Fitting a minibinder to a bacterial RNA-binding protein

The surface covered by the binder ran across the target's β-strands and onto the neighboring loops and a helix. It combined a patch of aromatic and aliphatic side chains with a polar stretch rich in lysine and arginine. The target was an RNA-binding protein from Gammaproteobacteria, possibly a single domain of it, and its partner was a 72-residue minibinder.

Target sequence: MKRHHLKIKPDYLKAILDGDKTFEIRKNDRDFQVGDRVHLYDGERYLIIRIKYITDFAQQEGYVVFSFDWIHGGVL

Starting binder sequence: RIIASIPAKFFIAGDDGAFEVTFVEASEKDDGSYQIKLEDEDGNIINLNFAATEQDRKLFYSVLNFILKLAQ

A model of the two together, with the target as the first chain:
Amino acid sequence: MKRHHLKIKPDYLKAILDGDKTFEIRKNDRDFQVGDRVHLYDGERYLIIRIKYITDFAQQEGYVVFSFDWIHGGVL
Amino acid sequence: RIIASIPAKFFIAGDDGAFEVTFVEASEKDDGSYQIKLEDEDGNIINLNFAATEQDRKLFYSVLNFILKLAQ
């Protein structure tokens, strides 16, 4: 299991917390795998998510789309 | 067949930072798979593909519904 530390726009982090954004699309130059944890930081808040499912059906090279479960978050 | 095609812009992040993409369309293919077509700022097409499985369909609609909210 790998841990990733990524920046996210504040509006997108809010959308995750509100349940409106339940996916990530990234231009993938990292090795994201199911079960990996992602630490999202917007400059004020953080959120820890765990990659739940990654679609690999005929994806264009360099892009990843995944779903996640969020574990917890807070204010720094 | 096209499911949605409305103007919307959002950001995709990579390790080098975020870049803006434009939503072109969401469609269902003849084999029952789904596609979300995006265009980057340079005009390159980004195709996100989703299989005809329950898990991929859920993920496809998660992406599409978020995009549609942005277009409001």

Every complex described here was modeled, and every binding outcome was a prediction from those models rather than a measurement.

In the starting design, binder strand 2 lay against target I25, R26 and K27, while strand 5 ran past target F57, Q60 and Y63. The binder's helix reached from target Y53 across F23 to D20. Each mutant was made from the current lead, initially this design, and compared with it.

Mutant 1, F10L with D15Y, likely left complex formation unaffected. In binder strand 2, F10 had rested on target I25, whereas leucine only grazed target Y12. In the following loop, D15 had formed a salt bridge with target R30, and tyrosine merely brushed target K27, N28 and D29. Losing the bridge may have been offset by removing a negative charge near target D29. Neither edit was kept.

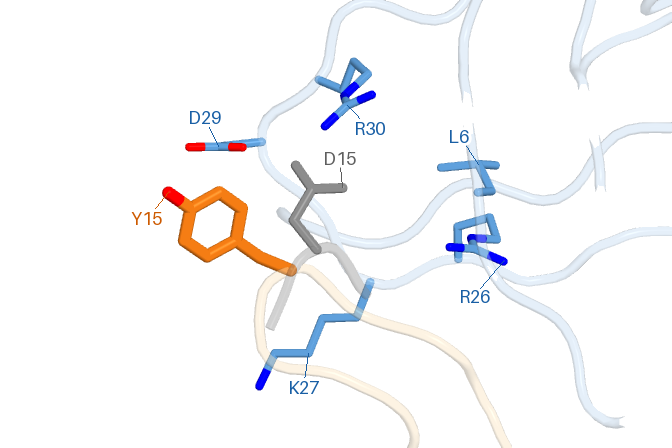
Binder edit D15Y near target K27, D29 and R30, with the old side chain in gray, the new one in orange and target residues in blue. Dashes in these pictures mark polar contacts in a single prediction; a bond that most other predictions lack is treated as absent in the text.

Mutant 2, F11N with F66I, weakened predicted affinity for the target. Binder F11, in strand 2, had lain against target K9 and Y12, and F66, in the helix, against target Y12, K21 and F23. The mutant could not be placed reliably, so its contacts were unknown. Removing both rings around target Y12 plausibly cost nonpolar packing, and the starting design remained the current lead.

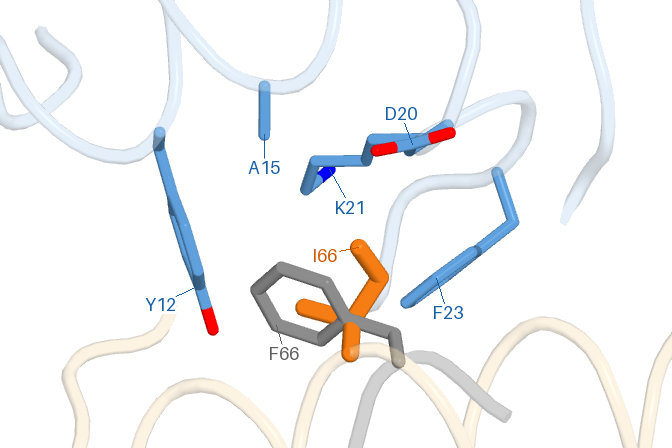
Binder edit F66I with target Y12, K21 and F23.

Mutant 3, A13E with G14T, was a predicted gain for binding. Binder A13, in strand 2, had offered only a backbone hydrogen bond to target K27. Glutamate preserved it, reached target I8, K9 and R26, and hydrogen-bonded to the K9 backbone. In the adjoining loop, G14 had made a backbone hydrogen bond to target R26, and threonine now leaned on target K27. Some contacts elsewhere lapsed, including the bond from binder I45 to target Q60. A long acidic side chain seemed well suited to this basic neighborhood, although either edit could have supplied the gain. The mutant became the current lead.

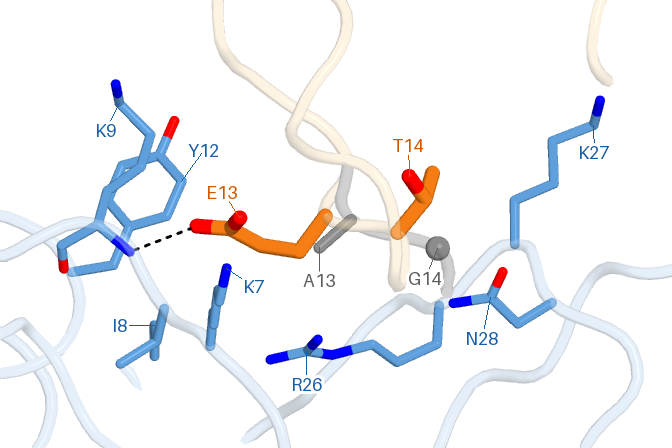
Binder edits A13E and G14T among target I8, K9, R26 and K27.

Mutant 4, I46L with Q55M, was essentially unchanged in modeled binding. In binder strand 5, leucine retained the contact of I46 with target Y63 and added target Q60. In the helix, methionine sat on target Y53 as glutamine had. Meanwhile binder F19 lost touch with target K27, and binder L48 with target V65. These similarly sized replacements apparently just redistributed the packing, and they were dropped.

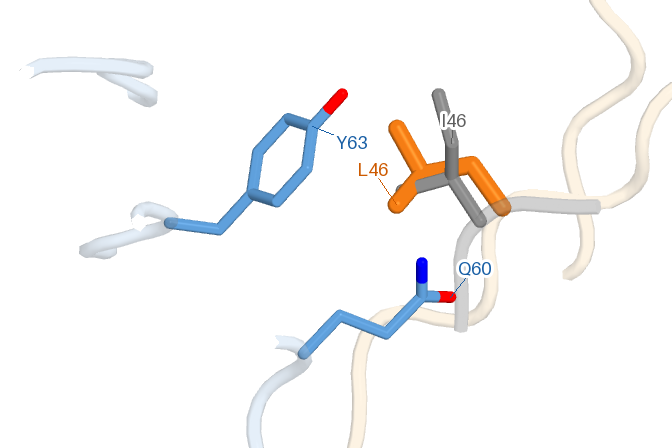
Binder edit I46L beside target Q60 and Y63.

Mutant 5, F11S with I46V, likely made little difference to complex formation. Serine gave up the contact of binder F11 with target K9, but still touched target Y12 and kept the backbone hydrogen bond to it. Valine met target Y63 as isoleucine had, and binder F10 gained contact with target I25. A backbone bond needs no particular side chain, which may explain why the ring could be spared. The current lead stood.

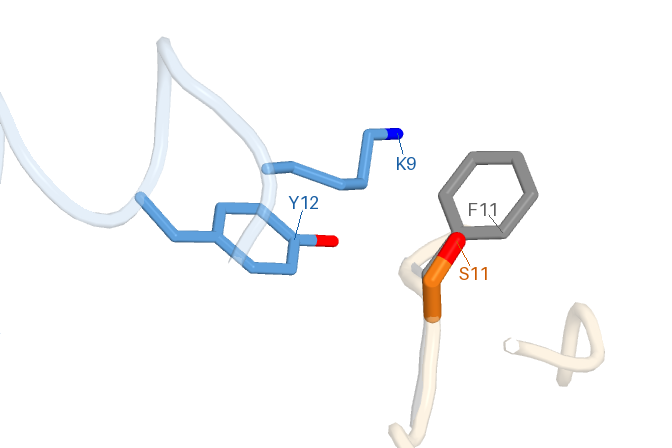
Binder edit F11S beside target K9 and Y12.

Mutant 6, I46N with A51W, left predicted affinity about where it was. Binder N46 stayed against target Y63 and added a hydrogen bond to it. In the loop after strand 5, tryptophan contacted target F57 just as alanine had. Target Y63 also exchanged binder F19 for binder L48 as a neighbor. The added polarity and bulk brought no evident net benefit and were not retained.

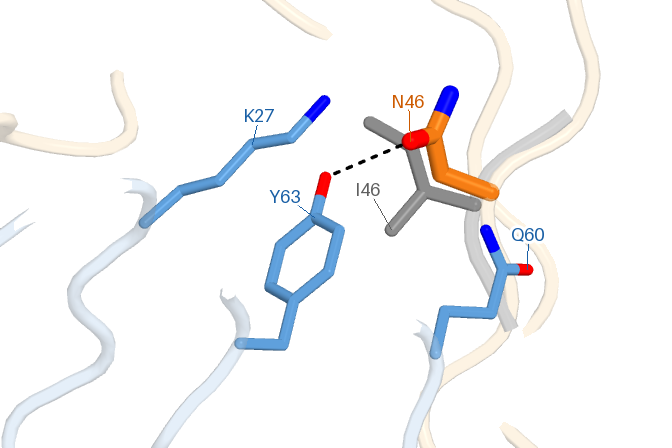
Binder edit I46N with target K27, Q60 and Y63.

Mutant 7, E13N with L48M, was a loss for computed binding. Binder N13 held on to target R26 and the backbone bond with K27, but no longer reached target I8 or K9. In strand 5, methionine stayed on target I25 while trading target V65 for Y63. The shorter, uncharged residue at position 13 was a plausible cause, though the altered nonpolar packing could have contributed. Both edits were discarded.

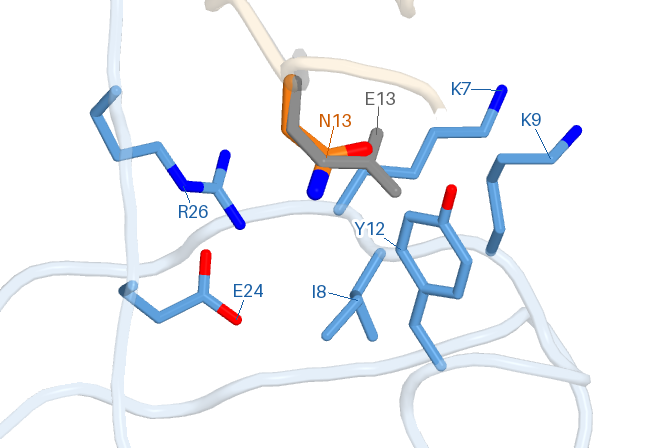
Binder edit E13N among target I8, K9 and R26.

Mutant 8, F19H with L59T, showed impaired binding in the model. Binder F19, in strand 3, had rested against target K27 and Y63, whereas histidine found no lasting partner. In the helix, L59 had nestled among target Y53, T55, V65, F66 and S67, but threonine only skimmed Y53, T55 and V65. Binder D56 also lost its hydrogen bond to target T55. Both smaller, more polar residues probably left nonpolar surface poorly covered, and neither was adopted.

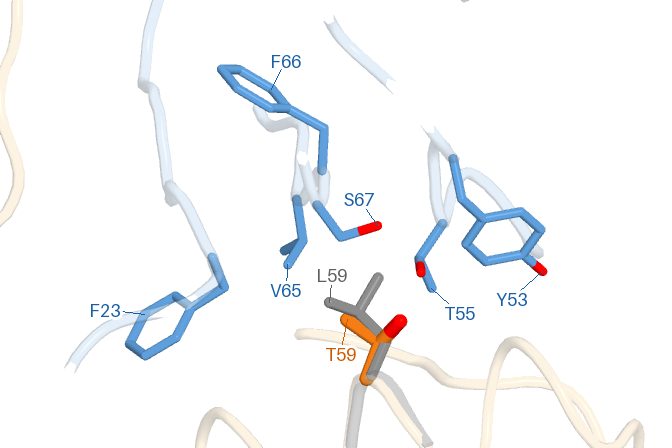
Binder edit L59T with target Y53, T55, V65, F66 and S67.

Mutant 9, I45T with D56I, likely neither favored nor disfavored complex formation. Binder position 45, in strand 5, made only glancing contact with target Q60 before and after. In the helix, isoleucine replaced the hydrogen bonds from D56 to target Y53 and T55 with simple packing against T55. Contacts around target F57 thinned, while others formed at target I25 and Y63. Burying an aspartate carries a cost in lost hydration, so its bonds may have been worth little overall. The current lead was retained.

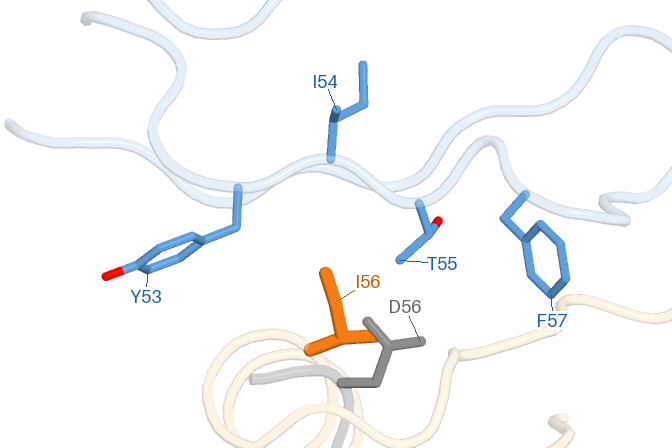
Binder edit D56I near target Y53, T55 and F57.

Mutant 10, V63Q with F66L, sharply weakened predicted affinity. Both original residues of the binder helix had pressed against target F23, with F66 also covering target Y12 and K21. No dependable arrangement of the new complex emerged. Introducing a polar amide while removing an aromatic ring may have spoiled the cover over this hydrophobic patch, but the two effects could not be separated. The mutant was set aside.

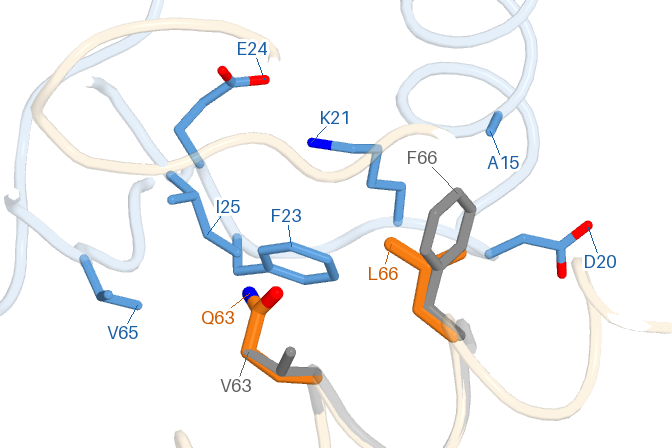
Binder edits F66L and V63Q, laid onto the earlier design's pose, near target K21, F23 and I25.

Mutant 11, D15Y with S62F, was a predicted loss for binding. Binder Y15 lay against target D29 and gave up the aspartate's salt bridge to target R30. In the helix, phenylalanine touched target T22 but could not reproduce the hydrogen bond made by serine. D15Y had been tolerated in mutant 1, which cast suspicion on the bulky F62, although that earlier background was different. Neither edit was carried forward.

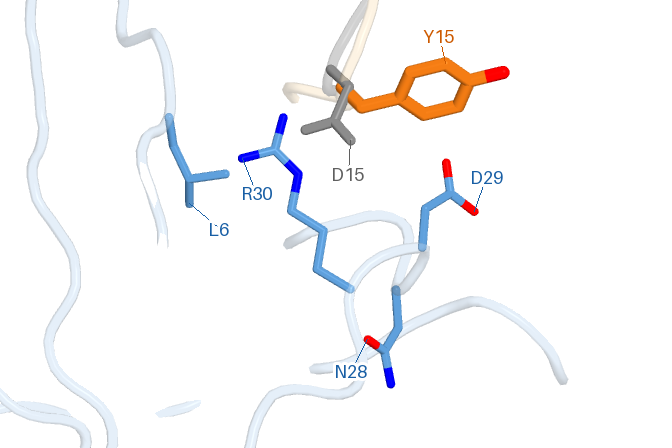
Binder edit D15Y with target L6, N28, D29 and R30.

Mutant 12, I6E with G17D, was greatly improved in predicted binding. Both positions lay in binder loops, and neither made persistent contact with the target before or after, so direct contacts did not explain the result. Elsewhere, binder E13 gained a salt bridge to target R26 and contact with target Y12, while coming near the like charge of target E24. Binder S62 lost its hydrogen bond to target T22. The new acids might have shifted the loops or attracted the target's basic stretch from a distance. This mutant became the current lead.

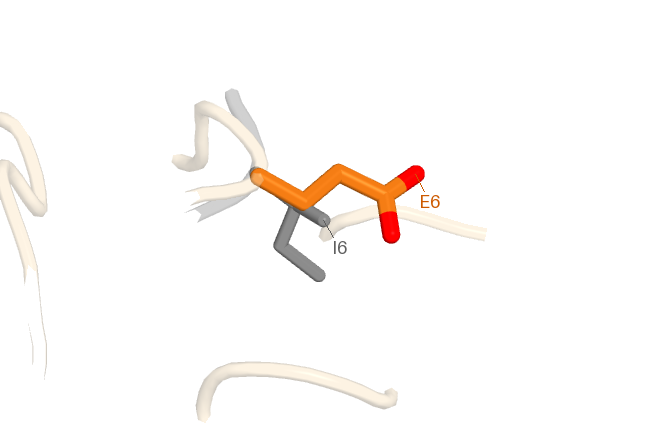
Binder edit I6E, with no target residue close enough to be drawn.

Mutant 13, D15S with L59Y, likely disfavored complex formation by a wide margin. In the current lead, binder D15 touched target L6, hydrogen-bonded to N28, paired backbones with K7 and formed a salt bridge with R30. Serine made only hydrogen bonds to target D29 and R30. Binder Y59 stayed on target Y53 and bonded to S67, but lost leucine's contacts with target T55, V65 and F66. Both a loosened loop and an ill-fitting ring may have contributed, and the edits were rejected.

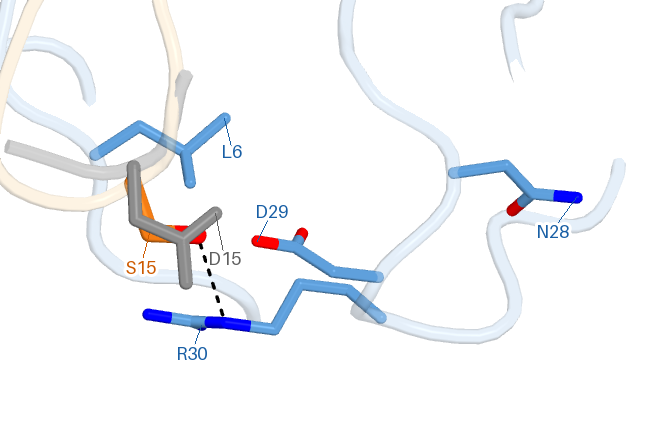
Binder edit D15S near target L6, N28, D29 and R30.

Mutant 14, E13D with L68K, lowered the expected affinity for the target. Binder D13 kept the negative charge, the packing against target R26 and the backbone bond to K27. It lost the R26 salt bridge, however, and fell short of target I8, K9 and Y12 while remaining near E24. Binder position 68, in the helix, had no stable contact as either residue. This suggested that glutamate's reach mattered and charge alone was insufficient, though an indirect effect of L68K remained possible. The current lead stood.

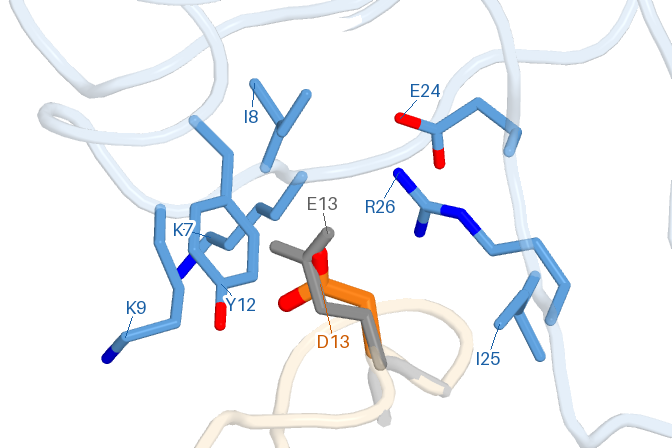
Binder edit E13D among target I8, K9, Y12, E24 and R26.

Mutant 15, A51I with L59F, was a large loss for predicted binding. Binder A51 had touched target F57, and L59 had fitted among target Y53, T55, V65 and F66. The mutant's position on the target was too uncertain to assign contacts. Since position 51 had accepted tryptophan in mutant 6, the likelier cause was a rigid ring in a space suited to leucine. Neither edit was kept.

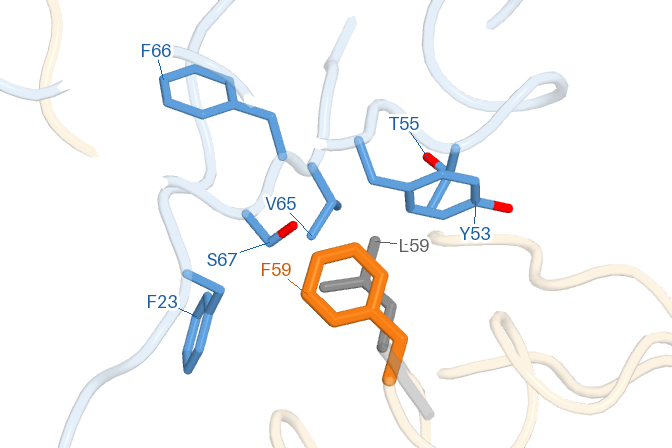
Binder edit L59F with target Y53, T55, V65 and F66.

Mutant 16, F11N with E13Q, was severely impaired in modeled binding. Binder N11 preserved the contacts with target K9 and Y12 and added a hydrogen bond to K9. Binder Q13 still reached target I8 and R26, but lost the salt bridge and bonded to the backbone of target K7 instead of K9. Nearby, binder T14 and D15 lost their backbone bonds to target R26 and K7, respectively. Removing the charge may have unsettled the whole loop, although F11N had also appeared in the weakened mutant 2 and could have shared responsibility. The edits were dropped.

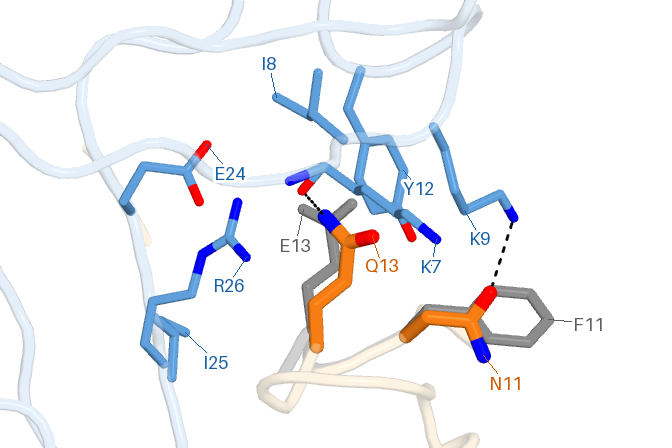
Binder edits E13Q and F11N among target K7, K9, Y12 and R26.

The best design overall was mutant 12, which carried I6E, A13E, G14T and G17D. It was predicted to bind far better than the starting design, and its interface was modeled with confidence.

Final binder sequence: RIIASEPAKFFIETDDDAFEVTFVEASEKDDGSYQIKLEDEDGNIINLNFAATEQDRKLFYSVLNFILKLAQ

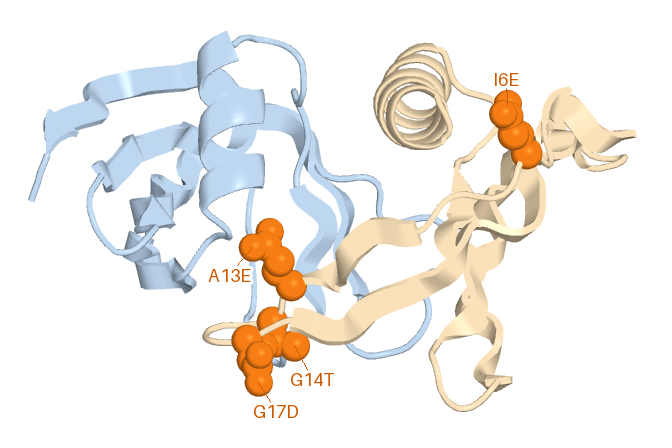
The whole final complex, with the target in pale blue, the binder in pale orange and the side chains that differ from the start as orange spheres.

Because the edits came in pairs, the preferences of single positions remained inferences. Against the target's basic stretch, the predictions favored glutamate at binder position 13, long enough to reach target K9 and charged to pair with R26. Every mutant that shortened or neutralized it fared worse. The favored design also had T14 against target K27, D15 paired with target R30, and acidic residues at binder positions 6 and 17, outside the direct interface.

On the nonpolar surface, the predictions favored leucine at binder position 59 among target Y53, T55 and V65, valine and phenylalanine at 63 and 66 over target F23, and retention of binder F19 and L48. Binder positions 10, 45, 46, 51, 55 and 56 tolerated the replacements tried, without gain. The edits to avoid were those accompanying weaker predicted binding, chiefly a small polar or large aromatic residue at 59, a polar residue at 63, loss of phenylalanine at 19 or 66, bulk at 62 and asparagine at 11.